The target is the core-binding (CB) domain-containing protein from Bacillales, and the chain modelled here may be one domain of a longer protein. Core-binding domains are small helical modules, best known from tyrosine recombinases, where they help to grip DNA.

Target sequence: MEFKDYLMKEYNISESSAKDYVGRFNGIINRGLYNGDDKITNTLKETIEKEFPNSKDHYLLTIERYIKYKKEKN

The binder is a nanobody, a single antibody domain that reaches its target mainly through three loops, the CDRs.

Starting design: QVKLEESGGGLVQAGGSLRLSCAASERLFDNVAVAWFRQAPGAEREFVAVIAIRTGFTYYADSVKGRFTISRDNAKVTVYLQMNNLKREDTAVYFCAVRESGYVTVRPEYYAYWGQGTQVTVSS

Residue numbers run sequentially along each chain as shown and do not follow an antibody numbering scheme. Structures and effects alike are computed, not measured: every reported effect rests on how a structure prediction model scores the interface.

In the modelled complex, CDR2 and CDR3 of the starting design cover a patch made of two target helices and the loop from Gly32 to Asp37. From CDR2, the binder's Phe57 lies against the target's Phe25, Ile29, Tyr34, Asn35, Gly36 and Tyr66. Tyr59 touches Phe25 and Ile29 and hydrogen-bonds to Asn26, Arg54 forms a salt bridge with Asp37, and the side chain of Thr55 hydrogen-bonds to the backbone of Asn35. From CDR3, Tyr103 spreads over Gly32, Leu33, Tyr34 and Asn35. Val104 rests on Ile29 and pairs backbone to backbone with Tyr34, the side chain of Thr105 hydrogen-bonds to the backbone of Asn30, and Val106 also meets Asn30. This design is the first parent.

The first step makes the swap Gly102→Pro, in CDR3. Engineered into the parent, it is predicted to loosen binding to the target, and the parent stays. Gly102 sits beside the target's Tyr34 and Asn35 with only slight contact, and proline touches the same two residues just as lightly. The contacts therefore do not explain the loss; proline's stiffer backbone is a possible cause.

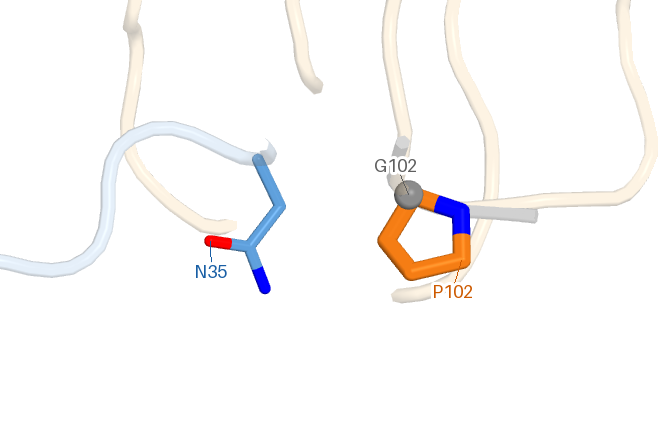
Close-up of Gly102→Pro in the binder, with the old side chain in gray, the new one in orange and the target's Asn35 in blue. In every panel, a dashed line is a polar contact in that particular model; only those that persist from model to model count as bonds in the text.

The next step pairs Gly102→Pro with Thr105→Asn, both in CDR3. Once the two are made, the modelled interaction with the target is undermined, and the parent is kept. Proline again changes little in the contacts at 102. At 105, threonine's hydrogen bond to the backbone of the target's Asn30 disappears, and asparagine only grazes Ile29, Asn30, Arg31 and Gly32. The lost bond may contribute, but the pairing does not separate the two swaps.

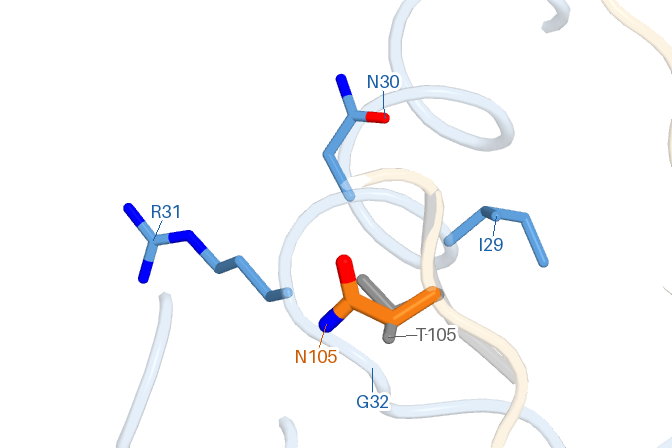
Close-up of Thr105→Asn in the binder, with the target's Ile29, Asn30, Arg31 and Gly32.

Tyr59→Gln in CDR2 and Tyr103→Ser in CDR3 are now made together. The predicted affinity they confer roughly equals that of the parent, which is retained. Gln59 keeps contact with the target's Ile29 but loses Phe25 and the hydrogen bond to Asn26, while Ser103 still meets Leu33 and Tyr34 but no longer Gly32 or Asn35. Elsewhere, the binder's Arg99 gains a hydrogen bond to the backbone of Gly32, and Thr105 one to that of Ile29. These gains perhaps offset the lost surface, though the contribution of each swap stays unknown.

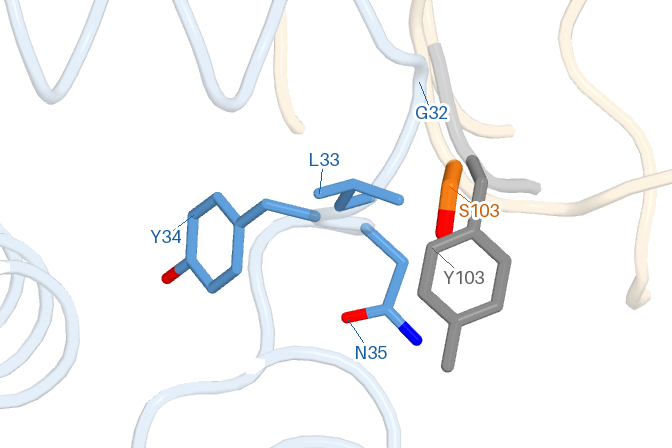
Close-up of Tyr103→Ser in the binder, with the target's Gly32, Leu33, Tyr34 and Asn35.

The following step combines Thr55→Gln in CDR2 with Tyr103→Leu in CDR3. Versus the parent, this variant is probably the stronger binder, and it becomes the new parent. Thr55 holds the backbone of the target's Asn35 and touches Gly36; the longer Gln55 lies against both residues and hydrogen-bonds to Asp37, while Arg54 gives up its salt bridge to that same aspartate. Leu103 keeps Leu33, Tyr34 and Asn35 but not Gly32. Gln55's reach to Asp37 may help, yet neither swap can be credited alone.

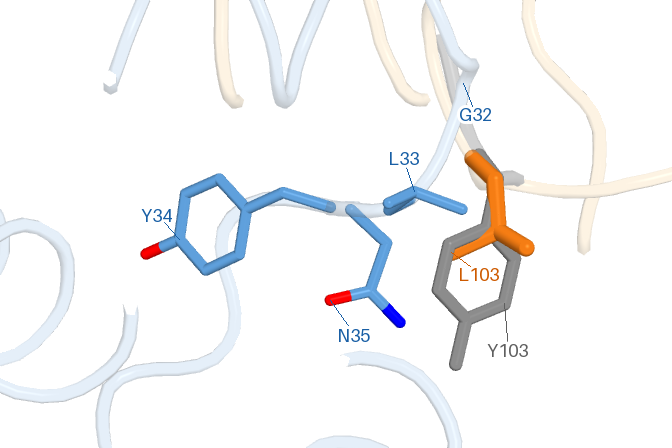
Close-up of Tyr103→Leu in the binder, with the target's Gly32, Leu33, Tyr34 and Asn35.

Position 102 is revisited with Gly102→Phe. The binder carrying it is predicted to underperform the parent by a wide margin, and the parent stands. Glycine has no side chain and makes only light contact with the target's Tyr34 and Asn35. The model cannot place Phe102 with any confidence, so no new contact can be read from it. A likely reading is that this spot has no good place for a large aromatic ring.

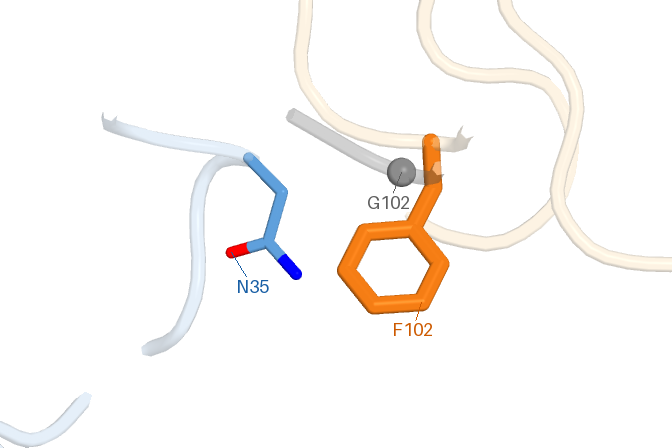
Close-up of Gly102→Phe in the binder, with the target's Asn35.

Val104→Ile, in CDR3, is a small enlargement. Engineered into the parent, it is predicted to loosen binding to the target, so the parent is unchanged. Both side chains rest on the target's Ile29, and the backbone pairing with Tyr34 survives. What changes is nearby: the binder's Phe57 no longer touches Ile29. Perhaps the slightly bulkier isoleucine crowds its surroundings, but the contacts give only a faint hint.

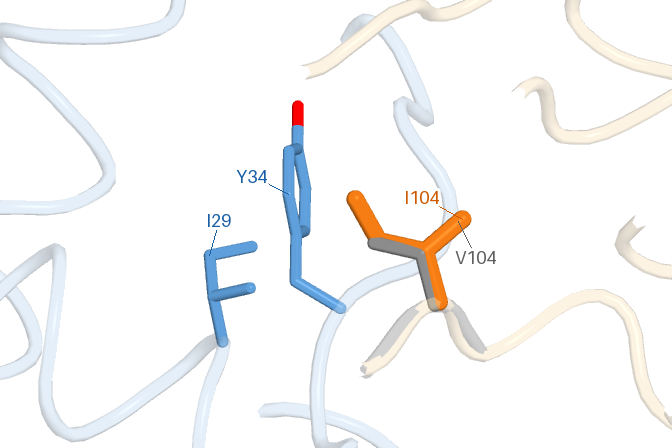
Close-up of Val104→Ile in the binder, with the target's Ile29 and Tyr34.

Next comes Leu103→Pro, in CDR3. Once it is made, the modelled interaction with the target is severely undermined, and the parent remains. Leu103 covers the target's Leu33, Tyr34 and Asn35, whereas Pro103 meets Gly32 and Asn35. The neighboring Val104 loses both Ile29 and its backbone pairing with Tyr34, its backbone bonding to Asn35 instead. Gln55 gains a hydrogen bond to Asn35, but Phe57 leaves Lys70. Proline's rigid ring probably disturbs the loop around it.

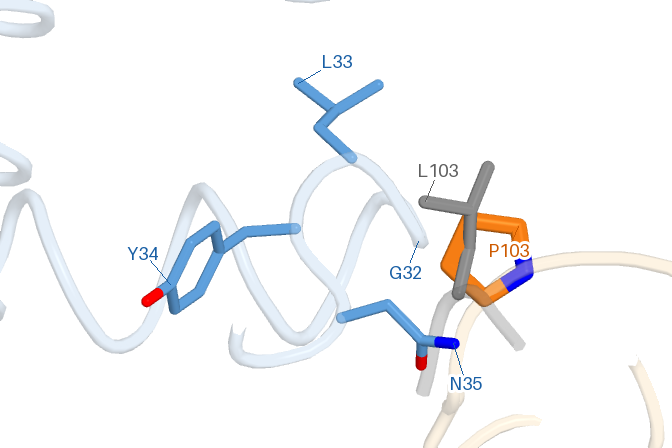
Close-up of Leu103→Pro in the binder, with the target's Gly32, Leu33, Tyr34 and Asn35.

Thr105→Asn is now tried by itself. The predicted affinity it confers trails that of the parent, which carries on. In this parent, the threonine side chain hydrogen-bonds to the backbone of both Ile29 and Asn30 on the target. Asn105 makes neither bond and settles against Gly32. Asparagine is also polar, so polarity alone does not seem to be enough; its different size and shape may not suit the site.

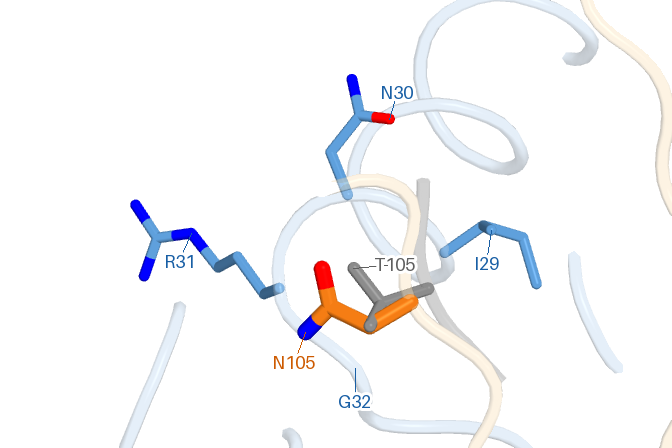
Close-up of Thr105→Asn in the binder, with the target's Ile29, Asn30, Arg31 and Gly32.

The next swap is Leu103→Ala. Versus the parent, the variant is probably the stronger binder, and it takes over as parent. Alanine keeps contact with the target's Leu33 and Tyr34 but gives up Asn35, and both Phe57 and Val104 lose their contact with Ile29. The list of contacts shrinks, so it does not explain the gain. A smaller side chain may simply fit this part of the loop with less strain.

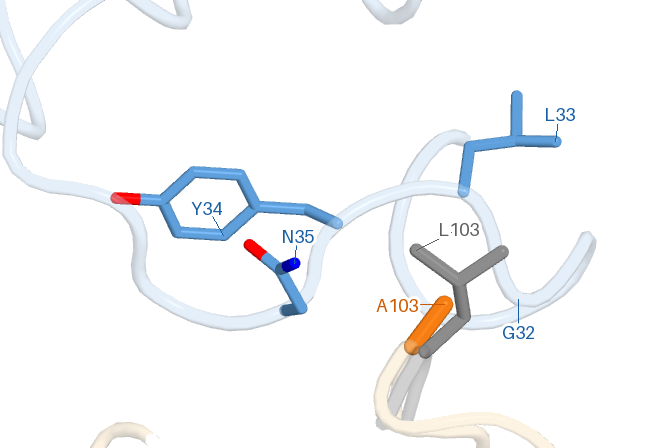
Close-up of Leu103→Ala in the binder, with the target's Gly32, Leu33, Tyr34 and Asn35.

Ala103→Phe then puts an aromatic ring at the same position. The binder with this swap is predicted to underperform the parent, which is kept. Where alanine meets the target's Leu33 and Tyr34, Phe103 adds Gly32 and Asn35, and Phe57 and Val104 regain Ile29. Against this, the binder's Lys65 loses its salt bridge with Glu2, and Arg99 its hydrogen bond to the backbone of Gly32. The ring's bulk may buy surface at the price of these polar contacts.

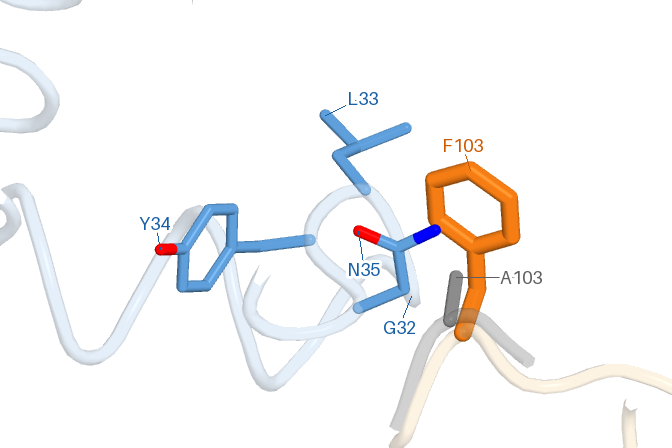
Close-up of Ala103→Phe in the binder, with the target's Gly32, Leu33, Tyr34 and Asn35.

In CDR2, the swap is Phe57→Leu. Engineered into the parent, it is predicted to loosen binding to the target, and the parent holds. Phe57 lies against the target's Tyr34, Asn35, Gly36, Tyr66 and Lys70; Leu57 reaches all of these except Lys70. Val104 picks up Ile29, while the Lys65 salt bridge with Glu2 is lost. Leucine is greasy too, but it lacks the flat aromatic face that probably suits this broad, mixed surface.

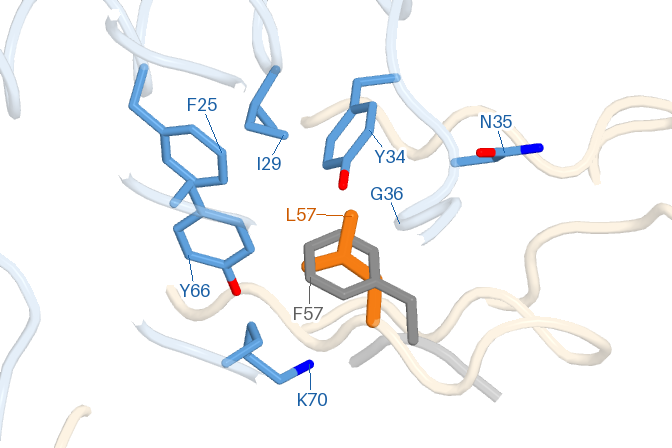
Close-up of Phe57→Leu in the binder, with the target's Phe25, Ile29, Tyr34, Asn35, Gly36, Tyr66 and Lys70.

Thr105→Ile returns to CDR3. Once it is made, the modelled interaction with the target is severely undermined, and the parent persists. Threonine's side-chain hydrogen bonds to the backbone of Ile29 and Asn30 vanish, since isoleucine's side chain cannot form them, and Ile105 merely rests on Asn30 and Gly32. Arg99 also lets go of the backbone of Gly32. Phe57 and Val104 gain contact with Ile29, though Phe57 leaves Lys70. Losing the polar group is the likeliest cause.

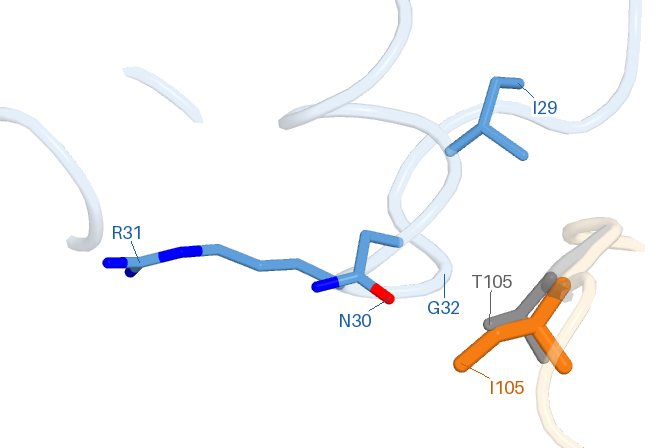
Close-up of Thr105→Ile in the binder, with the target's Ile29, Asn30, Arg31 and Gly32.

Gln55→Thr in CDR2 is joined with Val104→Phe in CDR3. The predicted affinity this pair confers trails far behind that of the parent, which stays in place. Thr55 exchanges glutamine's bond to the target's Asp37 for one to the backbone of Asn35, and Arg54 regains its salt bridge with Asp37. Phe104 keeps the backbone pairing with Tyr34 and adds contact with Ile29, Tyr34 and Asn35, while Phe57 leaves Asn35. The large ring may displace its neighbors, but the two swaps cannot be told apart.

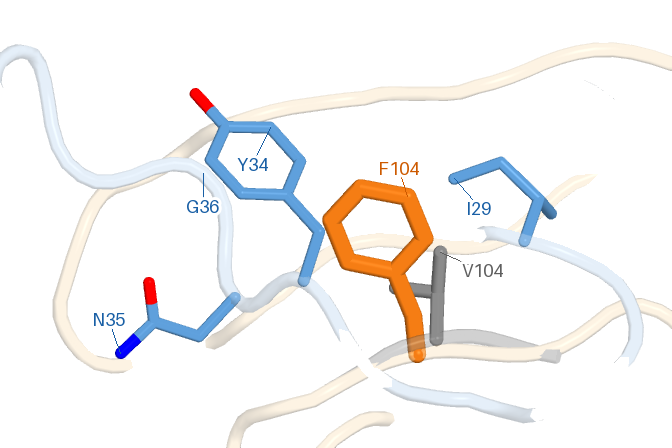
Close-up of Val104→Phe in the binder, with the target's Ile29, Tyr34, Asn35 and Gly36.

Arg99→Tyr changes the start of CDR3. Versus the parent, the variant is probably a much weaker binder, and the parent endures. The arginine side chain hydrogen-bonds to the backbone of the target's Gly32, whereas Tyr99 only skims that residue. New contacts from Ala103 to Gly32 and from Val104 to Ile29 do not make up for it. The loss of the long, charged side chain and its bond is a plausible reason.

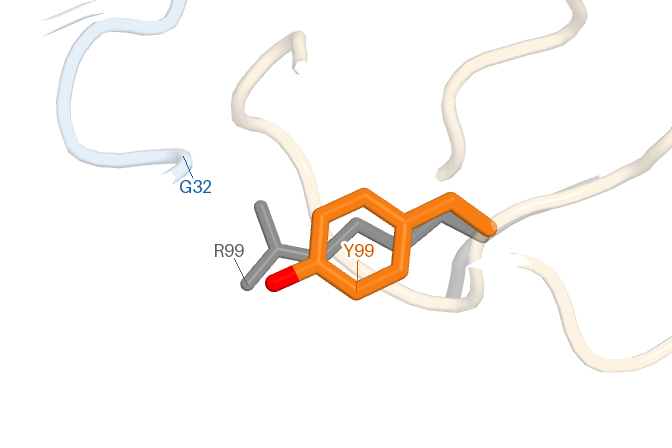
Close-up of Arg99→Tyr in the binder, with the target's Gly32.

Tyr59→Phe in CDR2 is combined with Gly102→Arg in CDR3. The binder with both is predicted to underperform the parent by a wide margin, leaving the parent as it is. Phe59 still covers the target's Phe25 and Ile29 but, without a hydroxyl, drops the hydrogen bond to Asn26. Arg102 makes only light contact with Asn35. The missing bond and the bulk at 102 may both matter; their shares are unknown.

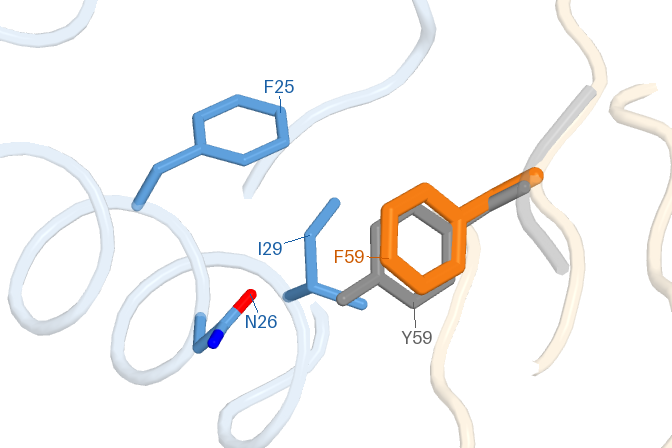
Close-up of Tyr59→Phe in the binder, with the target's Phe25, Asn26 and Ile29.

Val104→Asn places a polar side chain at the center of CDR3. Engineered into the parent, it is predicted to loosen binding to the target greatly, and the parent is retained. The binder's modelled pose shifts. The backbone pairing with Tyr34 is gone, and Asn104 comes only marginally near Gly32, Leu33 and Tyr34. Ala103 leaves Tyr34, Phe57 trades Lys70 for Ile29, and the Lys65 salt bridge with Glu2 breaks. A polar amide probably suits this position poorly.

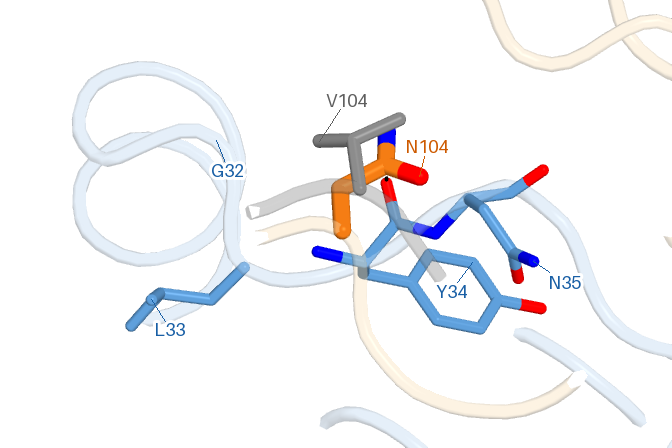
Close-up of Val104→Asn, with the old binder laid onto the new pose and the target's Gly32, Leu33, Tyr34 and Asn35.

Tyr59→Trp, in CDR2, exchanges one aromatic side chain for a larger one. Once it is made, the modelled interaction with the target is strengthened, and the variant becomes the parent. Tyr59 covers Phe25 and Ile29 and hydrogen-bonds to Asn26. Trp59 gives up that bond but keeps both hydrophobic contacts and adds Tyr66, while Phe57 regains Ile29. The wider aromatic surface probably outweighs the lost hydrogen bond.

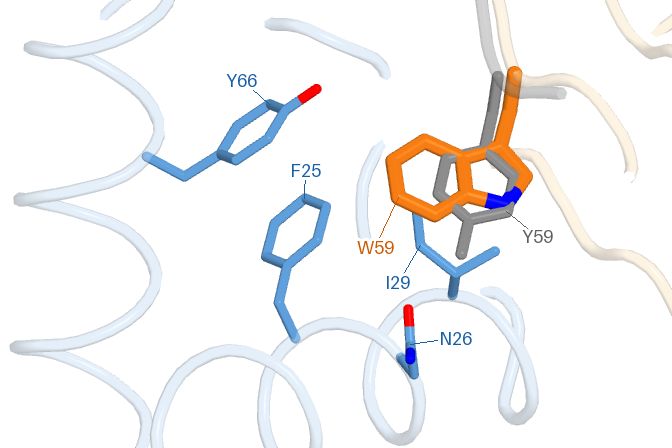
Close-up of Tyr59→Trp in the binder, with the target's Phe25, Asn26, Ile29 and Tyr66.

This parent is the best design overall. It differs from the starting design by Thr55→Gln, Tyr59→Trp and Tyr103→Ala, and is predicted to bind far better, through an interface modelled with confidence.

Final design: QVKLEESGGGLVQAGGSLRLSCAASERLFDNVAVAWFRQAPGAEREFVAVIAIRQGFTWYADSVKGRFTISRDNAKVTVYLQMNNLKREDTAVYFCAVRESGAVTVRPEYYAYWGQGTQVTVSS

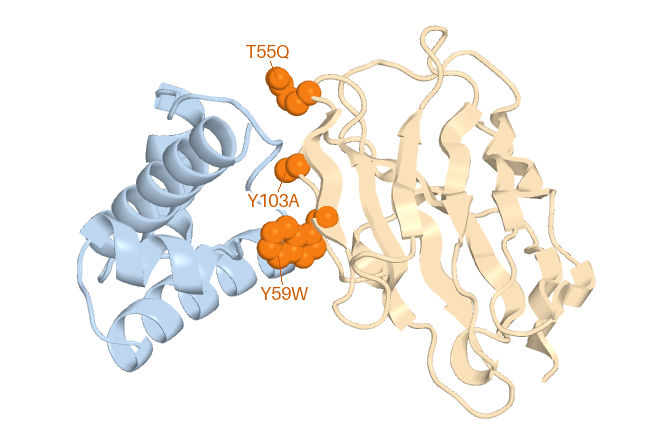
The whole final complex, with the target in pale blue, the binder in pale orange and the side chains that differ from the start as orange spheres.

Taken together, the predictions favor a binder that sets broad aromatic side chains from CDR2 against the target's Phe25, Ile29, Tyr34 and Tyr66. Phenylalanine is preferred to leucine at 57, and tryptophan to tyrosine at 59. Glutamine at 55, which reaches Asp37, looks favorable, but it is never tested apart from other swaps.

CDR3 asks for more restraint. Position 105 needs threonine, whose side chain bonds to the backbone of Ile29 and Asn30; asparagine and isoleucine both lose those bonds. Position 99 favors arginine over tyrosine, for its bond to the backbone of Gly32. Position 104 favors valine: isoleucine and asparagine are each predicted to weaken binding, as is phenylalanine, though that was tried only alongside another swap. At 103, small alanine does better than leucine or phenylalanine, and proline is best avoided. Position 102 is best left as glycine, since proline and phenylalanine both cost predicted affinity and arginine fares badly in its one pairing. Above all, added contact is no guarantee of a better prediction here: bulk helps at 59 but not in the middle of CDR3.